The target is a bacterial immunity protein 63 domain-containing protein.

Target sequence: MIFNYNDIQEMIFSYASKIGLHNSEVFLNTSASDYGYPYIEIKNNFYHLVVSERGKEVYRYTTKNIDELLYEFFSMKISTMSIKYELEHRVENQDSRRIIFSRRIYLMSAMNPEWGEKMKREVSYILSKNPYNDIS

Starting nanobody, numbered sequentially along the chain: QVQLQESGGGLVQPGGSLRLSCAASGSTFIFLSMGWYRQTPGNQRELVATILSPDYTHYADSLKGRFTISRENAENTVYLQMNSLKPEDTAIYYCKYLHMSKGRKIALYWGQGTQVTVSS

Predicted structure:
């Protein structure tokens, strides 16, 4: 079963409201733009999340699972939010990823508890390879 | 692996200007943020400016209006234009790069640093 663009947009609005995003901040892009914003493509019964910059595709995530698509979409959306949050709440003498990762997990959990747990596992894996370094 | 190369540092008189650049090379997927930090002897690195994707800039309050961060289109290069330089701006300036790679891995990289000296 493949949801249409309108269904996906409504799901995005529903999740986005749980983290305080207005509908205008999460309108679904369905084709490449000059600004390189991610867009969603439904093609051959797959969902695709695509990033193109100046006519060149630099990222494509493909899945048949709507939950995986939405997780990927929001993983990108909350990255900017989390970096802004860290800049506004900086703690000197620590790795900025401490606040960024904590905020990403918080936002994911607020939208979906299972997404929160998934993000925790992803963060744990990242840190196993690149531990925090509190040089700032 | 991403490598960062700063350039543009040097010796300048008070009131002068310098433009620092930081070029990121290596396999990168999504630019999240790139920024400048500075460090004086005996102190920790302090934020100077950050630019995010999409275009969002952030400056340390004390430096607003004198320093401008920008990104060159089509390149993973960020610039810091420093105007009206004062002796207290003397420091090593480090580039910091935060990016998201395949598999939603967020990685942080630091450059080697470039010396800026403002002498009276």
């Amino acid at each position: 079963m493949i949801f249409n663009y309108n269904d996906i947009q409504e799901m995005i609005f529903s999740y986005a409201s749980k983290i305080g995003l207005h509908n205008s901040e999460v309108f679904l892009n369905t084709s490449a733009s000059d600004y390189g914003y991610p867009y969603i493509e439904i093609k051959n019964n797959f969902y695709h999340l695509v990033v193109s910059e100046r006519g060149k595709e630099v990222y494509r995530y493909t899945t048949k699972n709507i939950d995986e698509l939405l997780y990927e979409f929001f993983s990108m959306k909350i990255s900017t939010m989390s970096i802004k949050y860290e800049l506004e709440h900086r703690v000197e003498n620590q790795d900025s990823r401490r606040i960024i990762f904590s905020r990403r997990i918080y936002l994911m959990s607020a939208m979906n508890p299972e997404w929160g747990e998934k993000m925790k596992r992803e963060v744990s894996y990242i840190l196993s390879k690149n531990p925090y370094n509190d040089i700032s | 692996q991403v490598q960062l190369q700063e350039s543009g540092g040097g010796l300048v008189q008070p009131g002068g200007s310098l433009r620092l650049s930081c070029a990121a090379s290596g396999s990168t997927f999504i630019f999240l943020s790139m920024g400048w930090y500075r460090q004086t002897p005996g102190n920790q690195r302090e934020l100077v400016a950050t630019i995010l994707s999409p275009d969002y800039t952030h400056y340390a309050d004390s430096l607003k209006g004198r320093f401008t961060i920008s990104r060159e289109n089509a390149e993973n290069t960020v610039y810091l234009q420093m105007n009206s330089l004062k002796p207290e701006d003397t420091a090593i300036y480090y580039c910091k790069y935060l990016h998201m790679s395949k598999g939603r891995k967020i990685a942080l990289y630091w450059g080697q640093g470039t010396q800026v000296t403002v002498s009276s």

All structures and binding effects described here are predicted by computation, and none has been measured.

## Round 1: H58Y, M100L

The binder takes H58Y in CDR2 and M100L in CDR3, and predicted binding is improved. Both positions keep their partners, 58 lying against target L87 and 100 against target M76. Binder L52 now also reaches L87, and CDR1 adjusts its hold on target V58 and Y59. Tyrosine and leucine may fit these nonpolar partners better, though their contributions cannot be separated. This design becomes the running best.

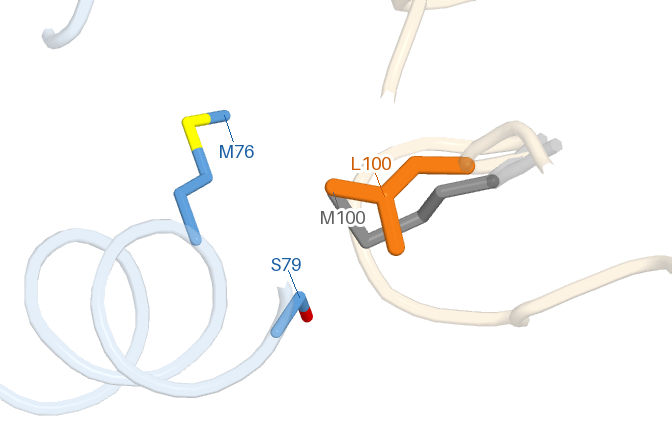
M100L beside target M76 and S79, with the old side chain gray, the new one orange and target residues blue. Throughout, dashed lines are the polar contacts of just the one model drawn; the text counts only contacts that most of the models share.

## Round 2: P54N, Y58N, G103N

Replacing P54 and Y58 in CDR2 and G103 in CDR3 with asparagine is predicted to be very harmful. The variant cannot be placed reliably on the target. Previously, P54 rested against target Y37 and Y58 against target L87, while G103 only grazed the surface. Losing those nonpolar contacts is a plausible cause, and the running best stays.

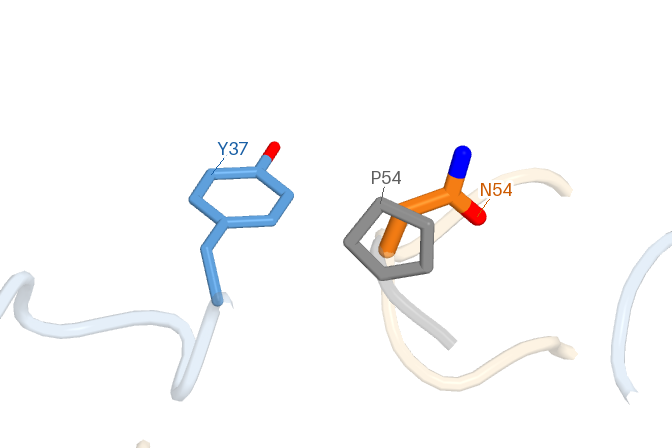
P54N near target Y37, with the variant laid onto the earlier design's pose.

## Round 3: L32Y, S53K, Y58F

With L32Y in CDR1 and S53K and Y58F in CDR2, predicted binding is reduced. Y32 keeps leucine's partners, target S79 and I83, and K53 only brushes the target. F58 touches target L87 and E88, but binder L52 slips off L87. These modest differences do not clearly explain the loss, and the replacements are dropped.

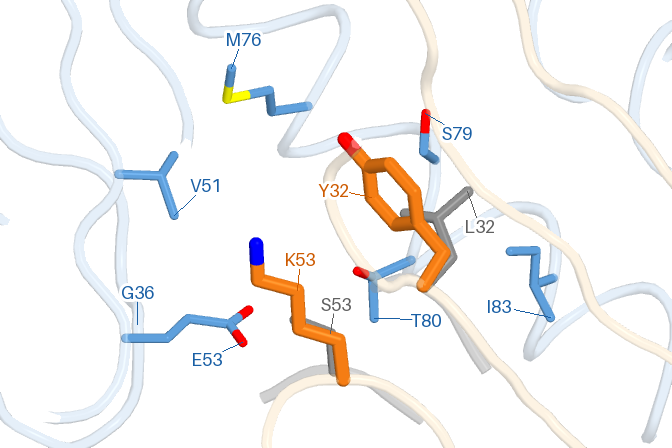
L32Y and S53K among target residues including E53, S79, T80 and I83.

## Round 4: S33V, Y56Q

Pairing S33V in CDR1 with Y56Q in CDR2 greatly reduces predicted binding. No dependable pose emerges, although S33 only skimmed target I83 and Y56 had no consistent partner. The old contacts offer no explanation, though an effect on loop shape is possible. Neither replacement is kept.

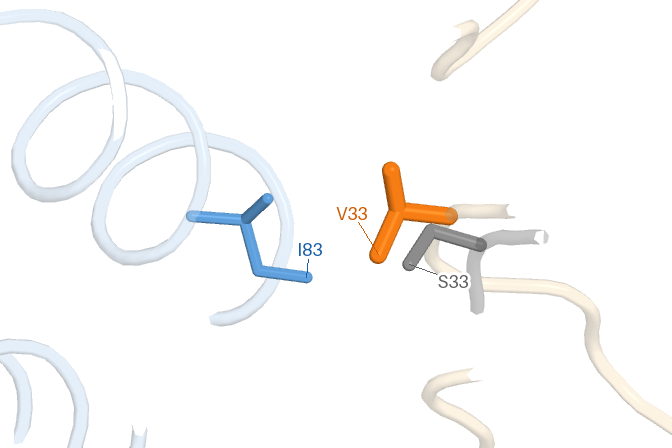
S33V next to target I83.

## Round 5: I30M, L100S

I30M in CDR1 together with L100S in CDR3 is predicted to be harmful. I30 sat against target V51, Y59 and M76, and L100 also covered M76. Neither new side chain holds a lasting contact. A new hydrogen bond from the backbone of binder K102 to target Y59 apparently cannot make up for the uncovered hydrophobic patch, so the running best stands.

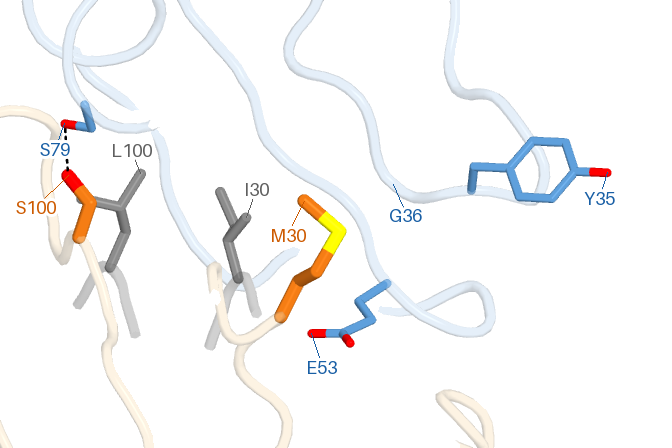
I30M and L100S near target Y35, G36, E53 and S79, with the old binder laid onto the new pose.

## Round 6: Y58E, R104N

Predicted binding is reduced when the binder takes Y58E in CDR2 and R104N in CDR3. E58 trades contact with target L87 for a salt bridge to target R90. Binder R104 formed salt bridges with target E72 and E122, whereas the shorter, neutral asparagine touches E72 and hydrogen bonds to target S75. The new charge pair seems a poor exchange for what is lost, and the variant is set aside.

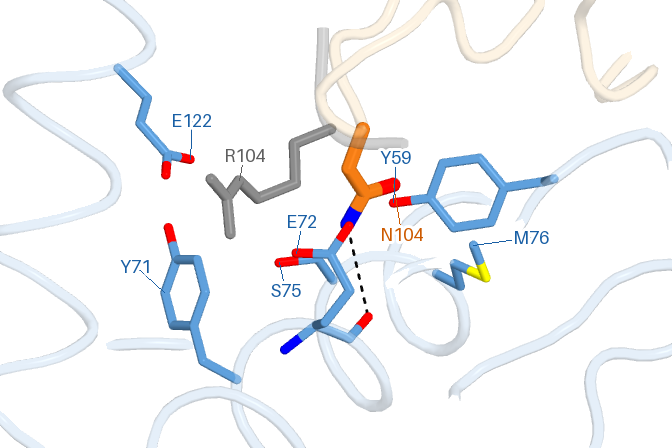
R104N with target residues including Y71, E72, S75 and E122.

## Round 7: F29I, L100A

The replacements F29I in CDR1 and L100A in CDR3 reduce predicted binding. F29 was only marginally in touch with target V58, and I29 has no regular partner. Alanine gives up leucine's contact with target M76 and just reaches target S79. As in round 5, a small residue at 100 leaves M76, which may account for part of the loss. The running best is retained.

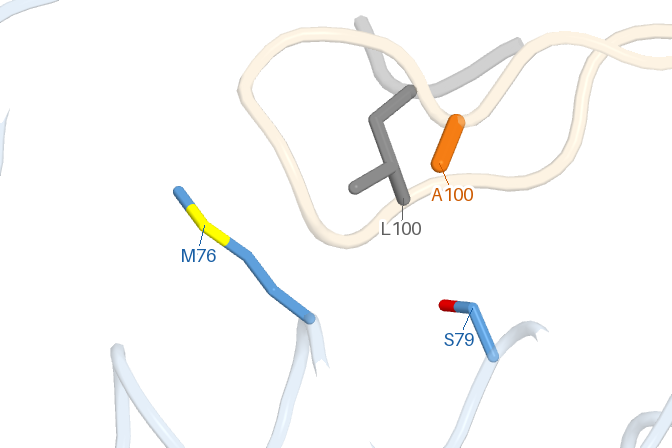
L100A beside target M76 and S79.

## Round 8: F31Y, Y58Q

Combining F31Y in CDR1 with Y58Q in CDR2 is predicted to be strongly harmful. Position 31 loses only a glancing contact with target E53. Glutamine at 58 hardly reaches target L87, where the tyrosine ring lay, and binder L52 loses L87 too. Exposing that leucine is the likelier cause, although an effect of F31Y cannot be excluded. Both are discarded.

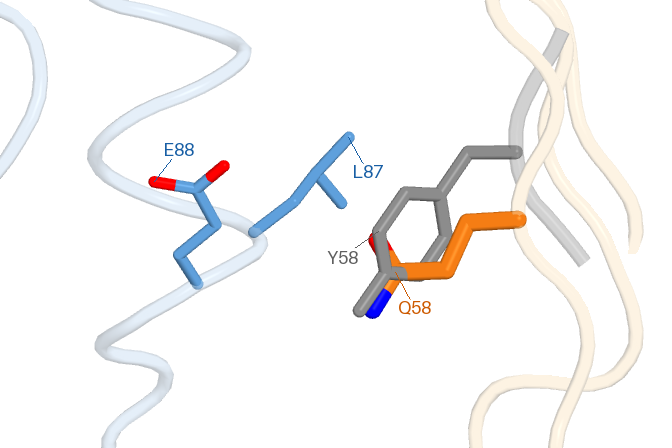
Y58Q near target L87 and E88.

## Round 9: P54D, K105D

With P54D in CDR2 and K105D in CDR3, predicted binding is improved. Position 54 exchanges contact with target Y37 for a salt bridge to target K84, while D105 stays against target I126 as lysine did. Binder Y37, in the framework, gains a hydrogen bond to target R90. Added negative charge plausibly suits a surface bearing K84, R90 and R97. Both replacements enter the running best.

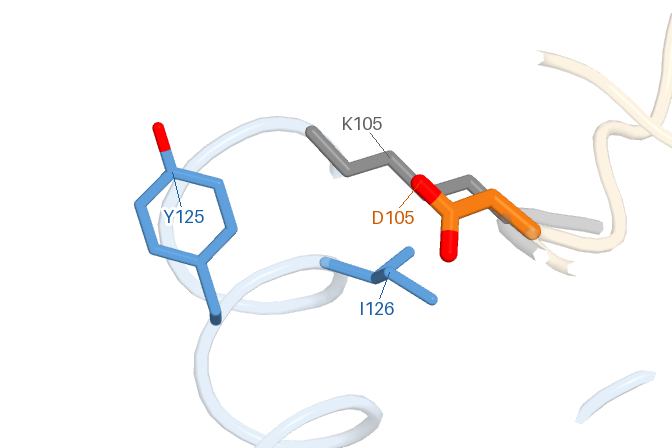
K105D beside target Y125 and I126.

## Round 10: L98F, R104N

Two CDR3 replacements, L98F and R104N, are together predicted to be harmful. F98 keeps target I83 and extends to target R97 and I100. N104 hydrogen bonds to target E72 and S75 but cannot reproduce arginine's salt bridges to E72 and E122. R104N has now accompanied a loss alongside different replacements, which suggests that the positive charge matters. The running best is unaltered.

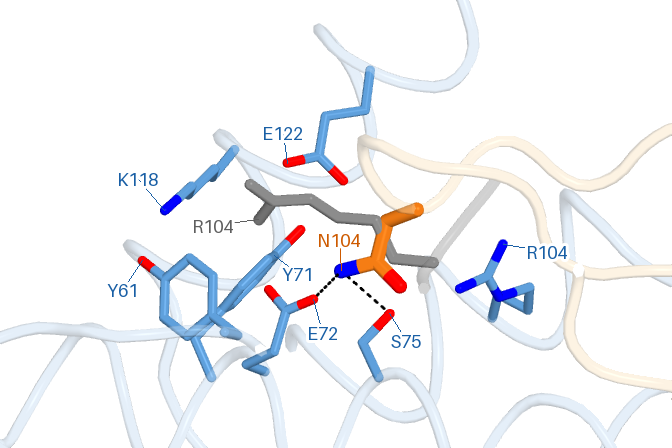
Binder R104N with target residues including E72, S75, K118 and E122.

## Round 11: L32R, K96Q

Predicted binding is sharply reduced by L32R in CDR1 with K96Q in CDR3. R32 loses leucine's contacts with target S79 and I83. Q96 removes a positive charge that lay close to target R90, but also gives up a hydrogen bond to target S96. Binder L100 and D105 lose their partners as well, suggesting a broader loosening. The pair is not carried forward.

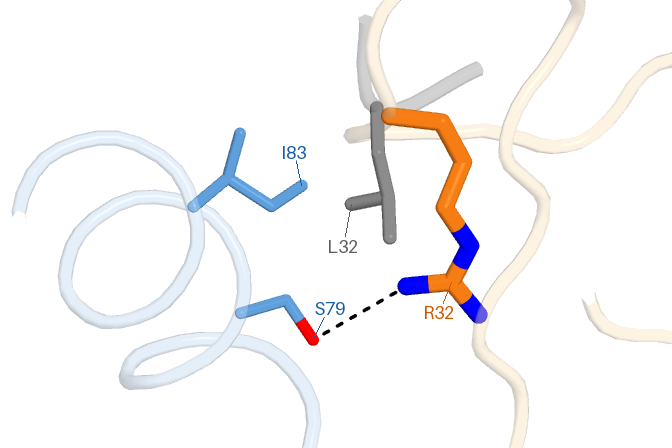
L32R near target S79 and I83.

## Round 12: L32E, S33G, G103N

Introducing L32E and S33G in CDR1 and G103N in CDR3 is predicted to be helpful. E32 keeps contact with target I83 and hydrogen bonds to target S79 and T80, whose hydroxyls leucine could not use. G33 gives up I83, and N103 only grazes target I126. The pose shifts, and binder F29 settles against target V51 and Y59, taking over from I30, and also against M76. The hydrogen bonds and this resettling may both contribute, and all three replacements join the running best.

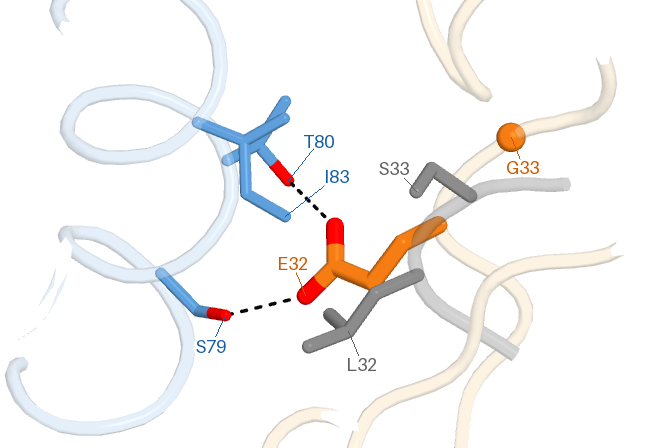
L32E and S33G beside target S79, T80 and I83.

## Round 13: F29G, S101A, K102R

F29G in CDR1, with S101A and K102R in CDR3, leaves predicted binding about unchanged. Removing the ring vacates target V51, Y59 and M76, but binder I30 returns to V51 and Y59, which may compensate. Position 101 has no stable partner either way, and R102 loses lysine's hydrogen bond to the backbone of target V58. The running best keeps its place.

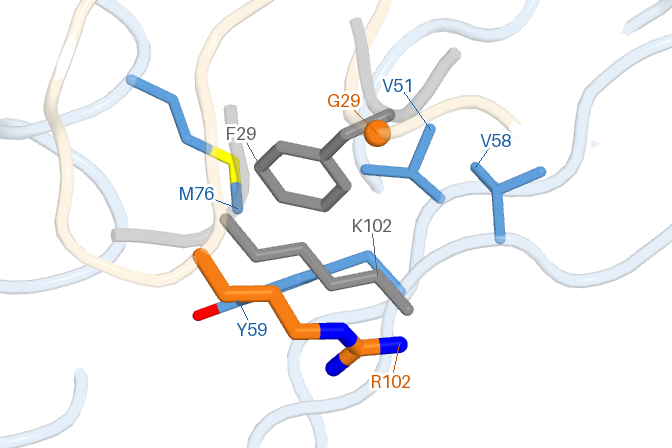
F29G and K102R with target V51, V58, Y59 and M76.

## Round 14: D54Y, Y58F, R104Y

Predicted binding is greatly reduced with D54Y and Y58F in CDR2 and R104Y in CDR3. Y54 lies against target Y37 and P38 instead of pairing with K84. F58 keeps target L87 but loses R90, and Y104 abandons target E72 and E122. The pose shifts and binder F29 leaves its patch. Aromatic rings appear to be poor substitutes for these salt bridges, and nothing is kept.

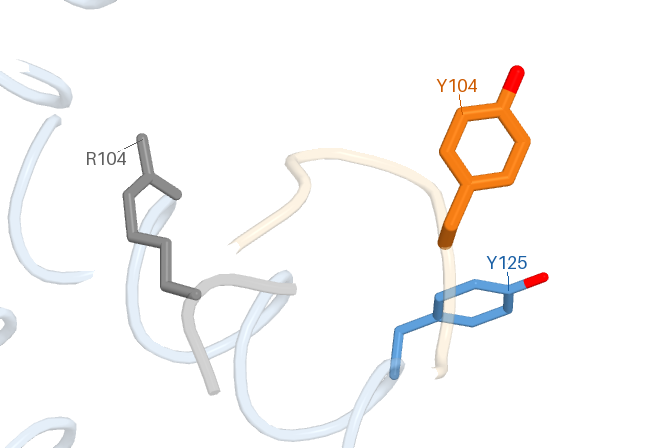
R104Y near target Y125, with the old binder laid onto the new pose.

## Round 15: E32L, Y58K, L100E

The set of E32L in CDR1, Y58K in CDR2 and L100E in CDR3 is predicted to be harmful. L32 retains target I83 but cannot hydrogen bond to S79 and T80. K58 keeps target L87 and forms a salt bridge with E88, while E100 hydrogen bonds to S79, which leucine merely touched. These gains seem outweighed by the losses, including binder F29's hold on target V51 and M76. The running best stays.

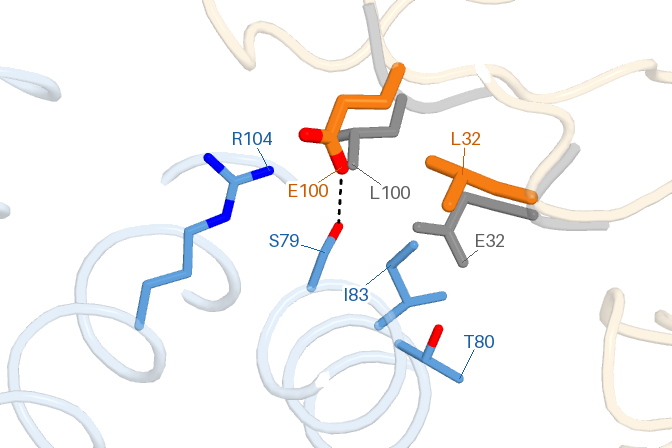
E32L and L100E with target S79, T80, I83 and R104.

## Round 16: T28S, L108I

T28S in CDR1 and L108I in CDR3 are predicted to be harmless. T28 only brushed target E53, and neither S28 nor either residue at 108 engages the target consistently. These conservative replacements at the margin bring no clear gain and are not adopted.

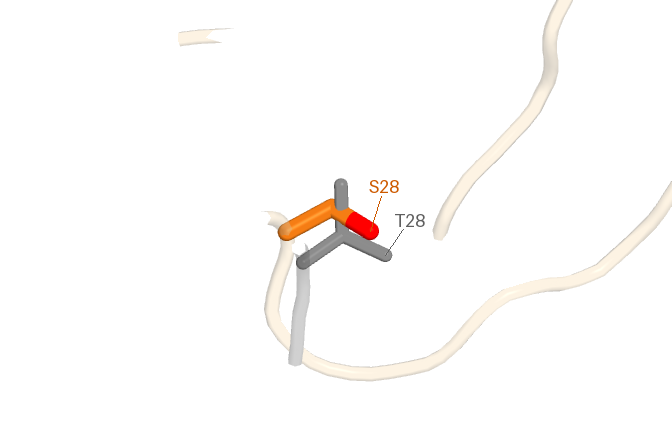
T28S, with no target residue close enough to be drawn.

## Round 17: S27F, L52S, Y58W

With S27F in CDR1 and L52S and Y58W in CDR2, predicted binding is heavily reduced. The binder adopts a different pose, in which F27 finds no partner. L52 spanned target I83, K84 and L87, whereas serine touches and hydrogen bonds to target T80. W58 keeps L87 but loses R90. Removing a central hydrophobic side chain plausibly unseats the binder, and the variant is dropped.

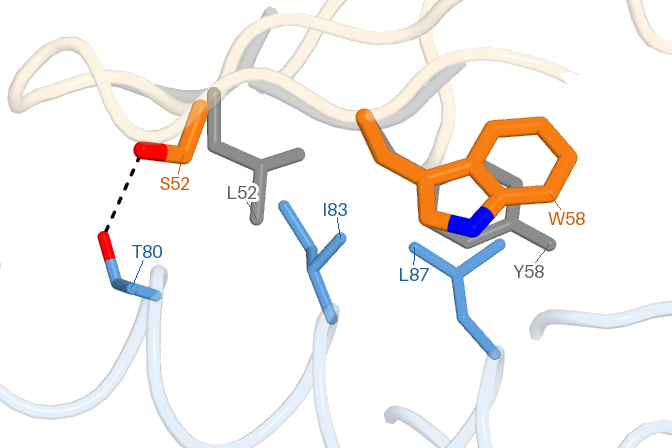
L52S and Y58W near target T80, I83 and L87, with the old binder laid onto the new pose.

## Round 18: F29G, D55G

Predicted binding is essentially unchanged by F29G in CDR1 with D55G in CDR2. Position 55 has no lasting contact before or after. As in round 13, binder I30 takes over target V51 and Y59 once the ring is gone, suggesting that either residue can cover this patch. The running best remains.

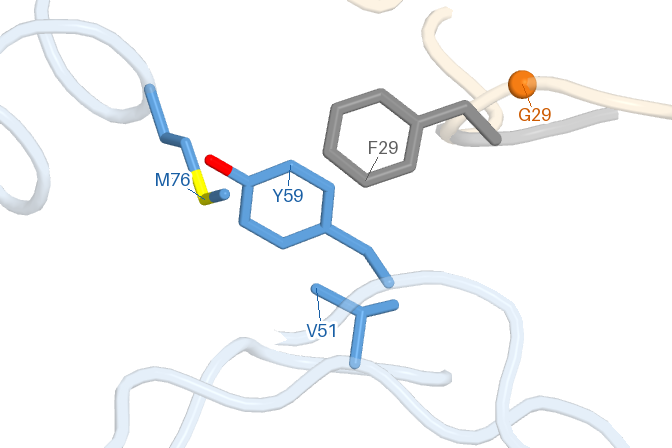
F29G beside target V51, Y59 and M76.

## The final design

The best design overall comes from round 12 and carries L32E, S33G, P54D, H58Y, M100L, G103N and K105D. Its predicted binding is greatly improved over the start, and its interface is modelled with confidence.

Final sequence: QVQLQESGGGLVQPGGSLRLSCAASGSTFIFEGMGWYRQTPGNQRELVATILSDDYTYYADSLKGRFTISRENAENTVYLQMNSLKPEDTAIYYCKYLHLSKNRDIALYWGQGTQVTVSS

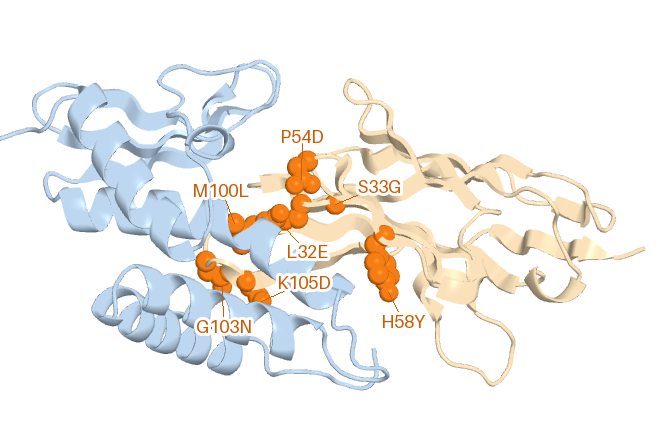
The whole final complex, with the target pale blue, the binder pale orange and side chains that differ from the start as orange spheres.

## What this target wants

Because replacements always came in groups, preferences at single positions are inferences. The predictions favor hydrophobic cover on the target's helical I83 and L87, supplied by binder L52, Y58, L98 and I106. Every variant that gives up tyrosine at 58 fares worse. They also favor leucine at 100, near target M76 and S79, and a large nonpolar residue at 29 or 30 over target V51 and Y59.

Around this core, the predictions favor matched polar groups. Binder R104 pairs with target E72 and E122, D54 with K84, and E32 with the hydroxyls of S79 and T80. In the final model, D105 also pairs with target R97. Binder positions 28, 55, 101 and 108 tolerate the modest replacements tried.

The predictions argue against neutral residues at 104, small or acidic ones at 100, serine at 52, and arginine or tyrosine at 32. They also caution against trading an established contact for a new salt bridge at 58, which accompanies reduced predicted binding with either charge.